Mutations in a minibinder against a Uma2 family endonuclease

The target is a Uma2 family endonuclease from Streptomyces chrestomyceticus.

Target sequence: MVSVLSQEQFEELARLGARVEEALRLECVGGRISDKPMPDGDHAEIIAWLTRRCVQADAMWWLHVGQGLRVEQGSKGNARPDGCLAPSDTFVGQGEWADAEGVLMAVEVTSRDHGTDRRGREDKPKAYAETGIPVYLLIDRDLDTVSRRTGQSACWLAEPGEEPKT

Starting minibinder sequence: MSDKDIKIDIKELNGELVVELKGEKTPEQIKKAMYKVMLKKLKKTAPGNKKLEKLYEEVIKNGGKNSFTLFIKYILIYFN

Predicted structure:
Amino acid sequence: MVSVLSQEQFEELARLGARVEEALRLECVGGRISDKPMPDGDHAEIIAWLTRRCVQADAMWWLHVGQGLRVEQGSKGNARPDGCLAPSDTFVGQGEWADAEGVLMAVEVTSRDHGTDRRGREDKPKAYAETGIPVYLLIDRDLDTVSRRTGQSACWLAEPGEEPKT
Amino acid sequence: MSDKDIKIDIKELNGELVVELKGEKTPEQIKKAMYKVMLKKLKKTAPGNKKLEKLYEEVIKNGGKNSFTLFIKYILIYFN
Repeated sequence: MVSVLSQEQFEELARLGARVEEALRLECVGGRISDKPMPDGDHAEIIAWLTRRCVQADAMWWLHVGQGLRVEQGSKGNARPDGCLAPSDTFVGQGEWADAEGVLMAVEVTSRDHGTDRRGREDKPKAYAETGIPVYLLIDRDLDTVSRRTGQSACWLAEPGEEPKT
Repeated sequence: MSDKDIKIDIKELNGELVVELKGEKTPEQIKKAMYKVMLKKLKKTAPGNKKLEKLYEEVIKNGGKNSFTLFIKYILIYFN
């Protein structure tokens, strides 16, 4: 759907839509309104794994989940990254949608549906670039497909040789 | 060489860094790919930057261990 809504109108539509259908999480990226799929447990484990690495790198920075961002030049778009790397407390009190100042990295983890391929590969990197976010991390895993074929699951989340000692 | 190798592509599109992890990859293949990406970027960016030179030495010393943590450190130093 190509949007003619102002950003304020889109944000109101998204809020009202979520009240009608709890799983509805609308985005507007590249003038296109779409529903962002709910994450599953495999998706959540990837994000948790990344969060731990971000804390290990610097505890004053956090991989924020569940924060919508105003994106694109002129703040015309609204995206829901799977995670965004910014200083701790950056989004306290900002509500559902925040300006992306301070975000160094936006993260997208693909889902099993085909609806996320164009958004994650083309629309979102362009939107985040126009916003000024310098790093985009796309984790494109056919995790369920690969797991069924090879008997593997989210094992790529663990780094070989990285284990706690007794 | 196989189709199961991880493909990590770091592209600068309009001043941003795009990193894509895809395919049928094991944790070891991902670790190796991240290590190679880090070495390539640090070879170009570390000269003249004491923090990045230190990180470059840490990446080499670790031989690919903690690749994602070191990648995040790179982002925090280079883009902040």

All structures and binding outcomes here are predictions, with no experimental measurements behind them.

The first step puts E16M+V18M into the binder's second strand, where E16 rests against target A129 and P134, and V18 against target Y136. For this variant, we'd expect stronger binding than for the starting design, and it becomes the parent sequence. M16 spreads across target P125, Y128, A129 and the stretch from I133 to Y136, while M18 keeps target Y136 and adds P125. Flexible, nonpolar methionines probably suit this largely hydrophobic patch, though the step cannot divide the credit between them.

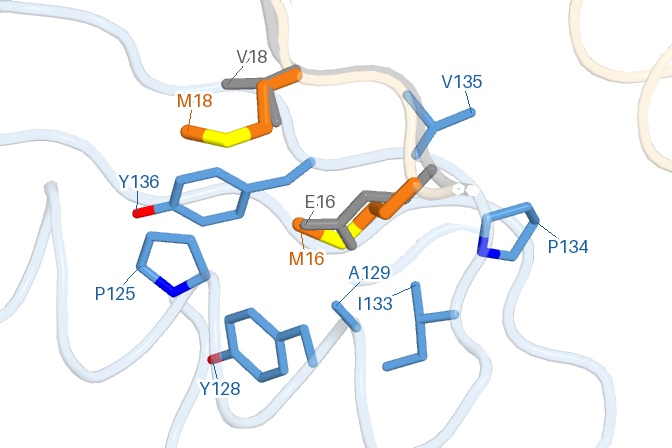
E16M+V18M beside target P125, Y128, A129 and I133 to Y136, with old side chains gray, new ones orange and target residues blue. These views use one predicted model apiece and draw its polar contacts as dashes; the text follows the consensus of the predictions, so the two can differ.

M16E+E28D returns that well-packed methionine to glutamate and shortens a residue in the binder's first helix that only grazes target E159. The prediction flags a possible affinity loss, so the parent sequence stays. E16 falls back to target A129 and P134, and D28 just brushes target P160. Lost packing at position 16 is the likelier cause, although E28D is not tested alone.

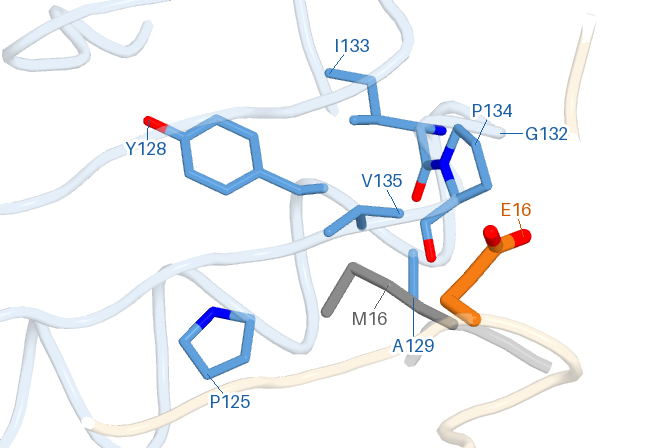
M16E with target P125, Y128, A129 and G132 to V135.

F79L changes a residue near the end of the binder's third helix, where the phenylalanine lies on target P134 and V135. Here predicted binding gets worse, and the mutation is dropped. Leucine makes only glancing contact with those residues and target L104. It is still hydrophobic, but seems to lack the reach and broad face of the ring.

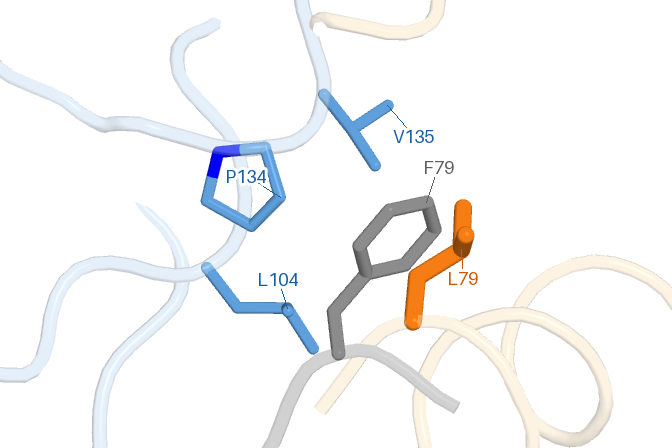
F79L with target L104, P134 and V135.

G15M adds a side chain in the binder loop just before the second strand, where glycine hardly meets target P134. We'd expect this variant to bind far more weakly than the parent sequence, so G15 stays. The binder shifts, with M15 contacting target V135 and L157 and forming a backbone hydrogen bond to target A158. Meanwhile, binder M16 loses target Y128 and A129, and binder L13 also loses A129. Glycine may allow a turn that seats both neighbours, which the new contacts apparently cannot make up for.

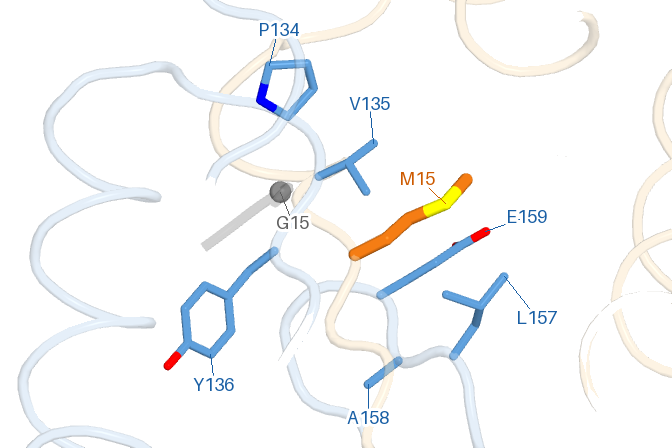
G15M with target P134 to Y136 and L157 to E159, the old binder laid onto the new pose.

M16Y puts an aromatic ring in place of the methionine covering the target patch around Y128 and P134. The computed result points to a possible loss of affinity, and methionine is retained. The pose moves, leaving the tyrosine only skimming target A129, I133 and P134. A rigid ring probably cannot follow this surface as an aliphatic chain does.

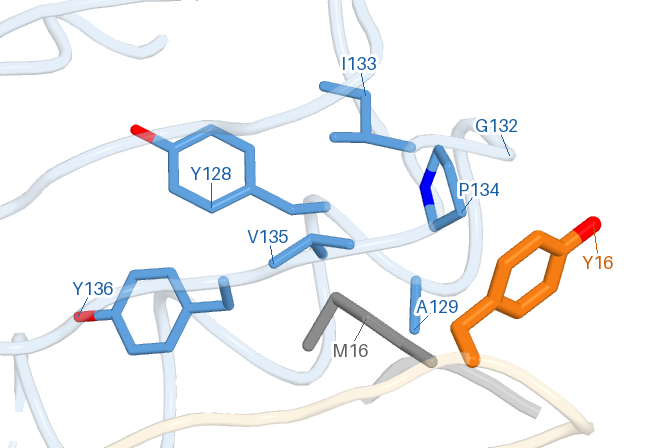
M16Y with target Y128, A129 and G132 to Y136.

N14D introduces a negative charge at a binder loop position in marginal contact with target A129. Predicted binding stays where it was, and the parent sequence is unchanged. Aspartate is just as loosely associated with A129, which suggests that a swap of similar size matters little at this edge of the interface.

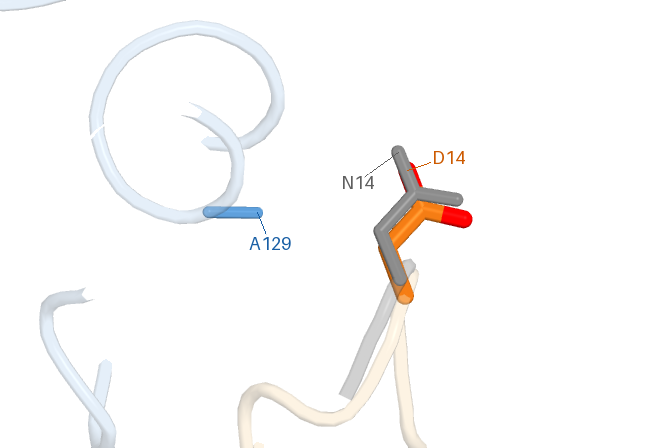
N14D beside target A129.

M1R alters the binder's first residue, which has no lasting contact with the target. We'd expect binding on par with the parent sequence, and the mutation is not carried forward. Arginine finds no stable partner either, presumably because this end of the chain lies away from the binding surface.

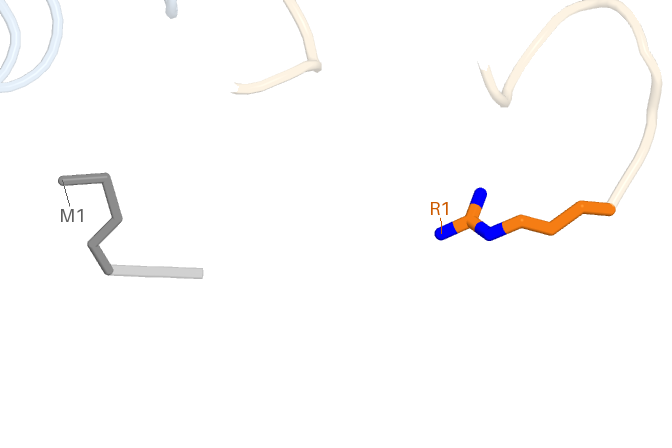
M1R with the old binder laid onto the new pose and no target residue near enough to draw.

M16Y+E24S combines tyrosine in place of the broadly packed methionine with a change in the loop after the binder's second strand, where E24 touches target V146. The pair is flagged for a possible drop in predicted affinity and is set aside. In a shifted pose, Y16 reaches just target A129 and P134, and S24 scarcely meets target D142 and D144. Since M16Y is unfavourable alone, it could account for the result without any harm from serine.

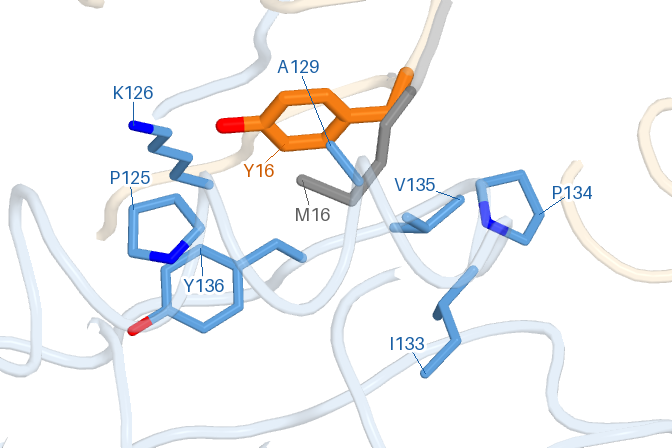
M16Y with target P125, K126, A129 and I133 to Y136.

K31D reverses a charge in the binder's first helix, where lysine makes only slight contact with target E159. Predicted binding gets far better, and K31D joins the parent sequence. The binder settles differently, bringing its D31 and P27 against target W49, its I72 against target L85 and its I75 against target M105. Target R53 lies a helical turn from W49, so replacing a long positive side chain with a short negative one may ease the approach to that helix. D31 shows no salt bridge in this model, however, and the gain may owe much to the wider repacking.

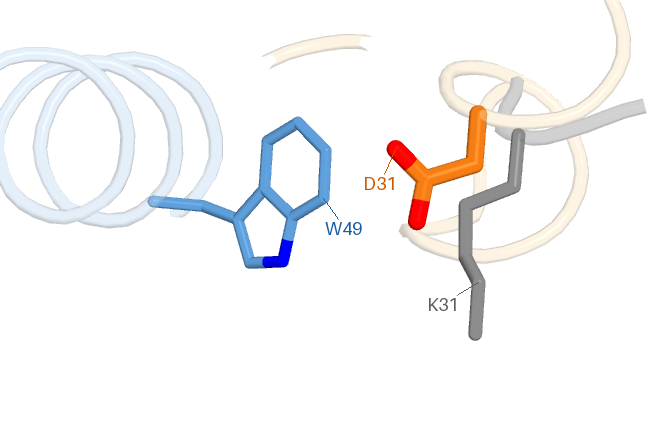
K31D beside target W49, with the old binder laid onto the new pose.

E20K reverses a charge on the binder's second strand. The glutamate forms a salt bridge with target R121 and lies on target L138, though it is also near the like-charged target D140. For this variant we'd expect weaker binding, so the parent sequence keeps E20. Lysine holds on to L138, but the salt bridge goes, and the shifted binder loses its newly acquired contacts through D31, I72 and I75. A positive charge near R121 probably costs more than any relief near D140 returns.

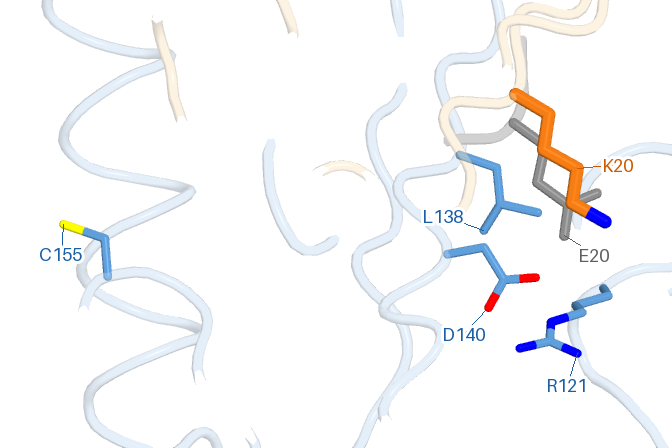
E20K with target R121, L138, D140 and C155.

M16V shortens the binder side chain that spans the target patch from P125 to Y136. The prediction signals a possible affinity loss, and M16 stays. The pose changes, and valine contacts only target A129 and P134, much as glutamate does. Being nonpolar is apparently not enough here, as the side chain also needs reach.

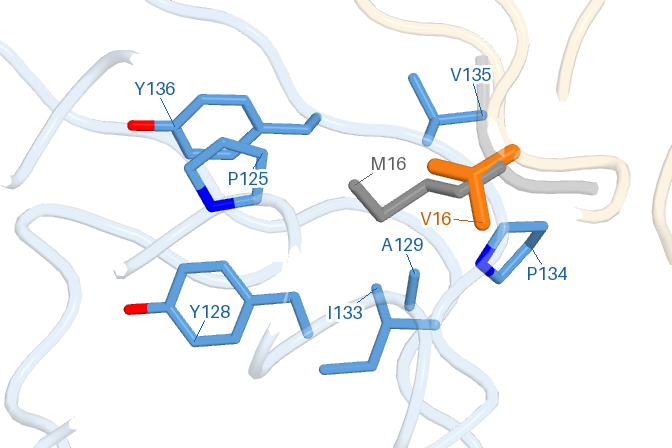
M16V with target P125, Y128, A129 and I133 to Y136.

E12I+D31E changes a residue in the binder's first strand that has no persistent target contact, and lengthens the aspartate lying on target W49. With this pair, modelled binding gets worse, and neither mutation is kept. I12 remains unengaged. E31 trades W49 for a salt bridge with target R53, while binder I72 and I75 lose target L85 and M105, respectively. The longer acid may favour an ion pair at the expense of packing, but an effect of E12I cannot be excluded.

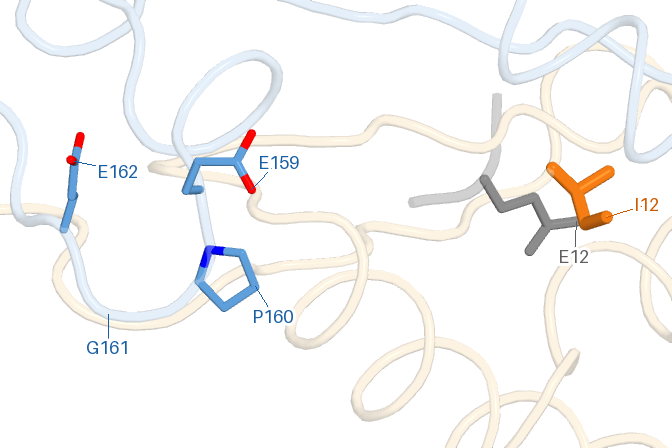
E12I with target E159, P160, G161 and E162.

L21Y+F79S alters two separate parts of the interface. Binder L21 lies on target L137 and makes backbone hydrogen bonds to target L138 and D140, while binder F79 covers target P134 and V135. We'd expect much weaker binding than for the parent sequence, which is retained. Y21 preserves the backbone bonds and adds target I139, and S79 touches target L104 and P134 but not V135. The pose shifts, and binder D31, I72 and N80 lose target W49, L85 and W61, respectively. Removing the ring at 79 is a plausible cause given F79L, though the bulkier tyrosine may contribute.

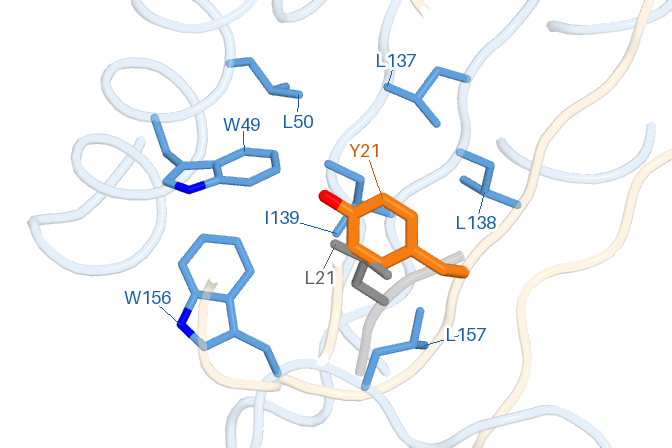
L21Y with target W49, L50, L137 to I139, W156 and L157.

E24V replaces a binder loop glutamate that, in the current parent sequence, has no consistent contact with the target. The prediction flags a possible affinity gain, and V24 is carried forward. As the pose adjusts, valine meets target I139 and forms a backbone hydrogen bond with target D140. Binder K7 and I30 pick up target L143 and L50, although binder E20 loses its salt bridge to target R121. Removing a negative charge may let the loop approach the acidic target segment around D140.

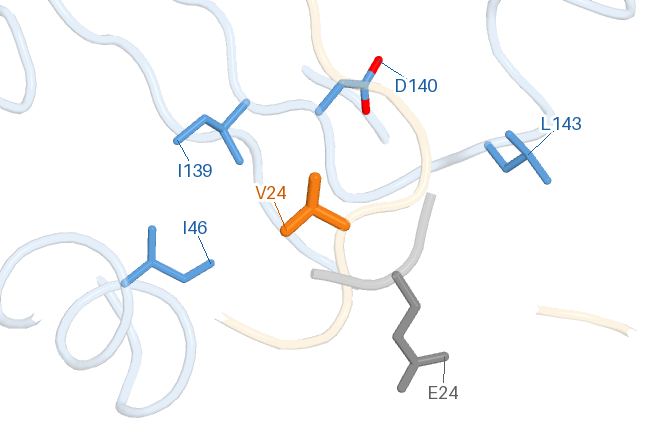
E24V with target I46, I139, D140 and L143.

F68L trims a residue in the binder's third helix that sits against target W49, L50, R53 and L137. Predicted binding holds about level, and the parent sequence keeps F68. Leucine retains only L50 and R53, but binder E20 and D31 form salt bridges with target R121 and R53, and binder G23 gains a backbone hydrogen bond to target D142. These polar contacts may offset the reduced packing.

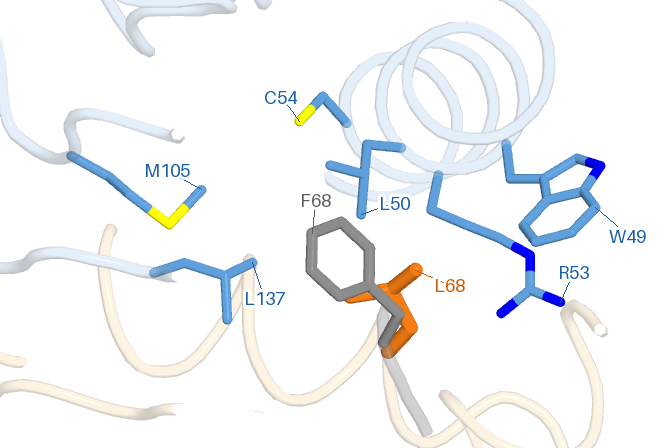
F68L with target W49, L50, R53, C54, M105 and L137.

V24A cuts back the binder valine that touches target I139 and bonds through its backbone to target D140. We'd expect binding comparable to that of the parent sequence, so V24 remains. Alanine only skirts target I139, D140 and R141, while binder K25 gains contact with R141. This suggests that the benefit of E24V comes more from removing glutamate than from valine's own packing.

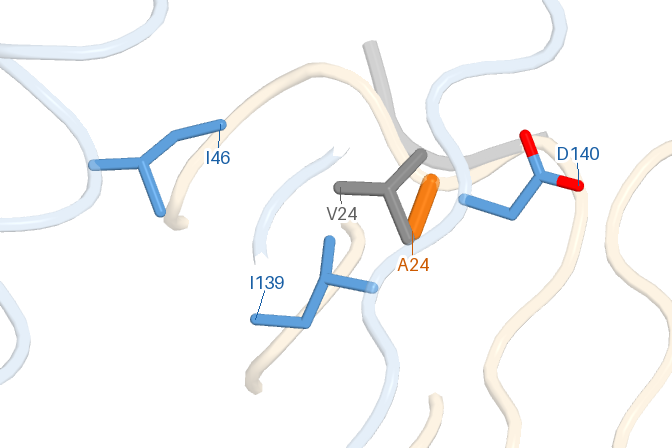
V24A with target I46, I139 and D140.

M16I+L17N changes neighbours on the binder's second strand, where M16 covers the target's hydrophobic patch and L17 makes backbone hydrogen bonds with target P134 and Y136. The prediction suggests little or no change in affinity, and the pair is not adopted. Isoleucine reaches the same target residues as methionine, and asparagine keeps the backbone pairing while adding a hydrogen bond to the backbone of P134. At least alongside N17, isoleucine appears to supply the reach that valine lacks.

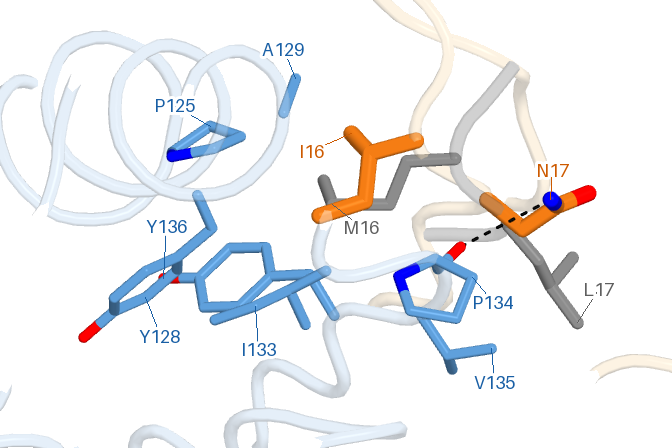
M16I+L17N with target P125, Y128, A129 and I133 to Y136.

The best-ranked design in the series carries E16M+V18M+E24V+K31D. It is predicted to bind far better than the starting design, and its interface is modelled with confidence.

Final sequence: MSDKDIKIDIKELNGMLMVELKGVKTPEQIDKAMYKVMLKKLKKTAPGNKKLEKLYEEVIKNGGKNSFTLFIKYILIYFN

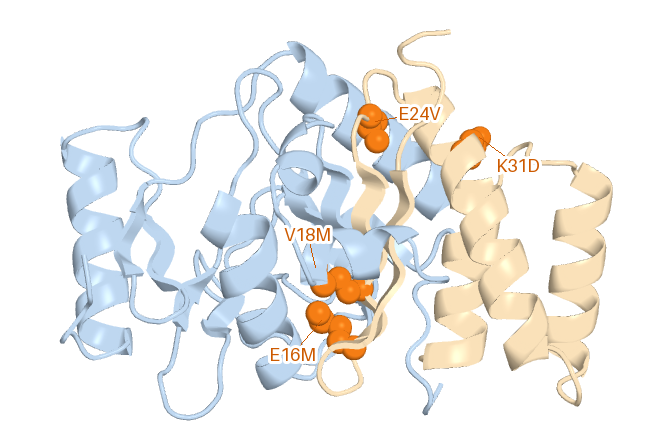
The whole final complex, with the target pale blue, the binder pale orange and side chains that differ from the start as orange spheres.

The predictions favour a binder whose second strand pairs with the target backbone from P134 to D140, through binder positions 17, 19 and 21. Beside that pairing, binder position 16 does best with an aliphatic side chain long enough to cover the target patch around P125, Y128 and Y136. Methionine serves, as does isoleucine together with N17, whereas valine, tyrosine and probably glutamate do less well. Binder M18 touches the same patch, though its separate contribution is unknown. Further along the binder, glutamate is preferred to lysine at 20, near target R121, and a small nonpolar residue is preferred to glutamate at 24.

The binder's helices supply much of the remaining modelled interface. Aspartate is favoured at 31, against target W49, and hydrophobic residues at 68, 72, 75 and 76 cover the target helix around L50 and A57 and the neighbouring strands. Leucine is tolerated at binder position 68, but phenylalanine is preferred at 79, over target P134 and V135. The predictions argue against lysine at 20 or 31, a smaller side chain at 79 and a bulky replacement for binder G15, where new contacts come at the cost of the packing next door.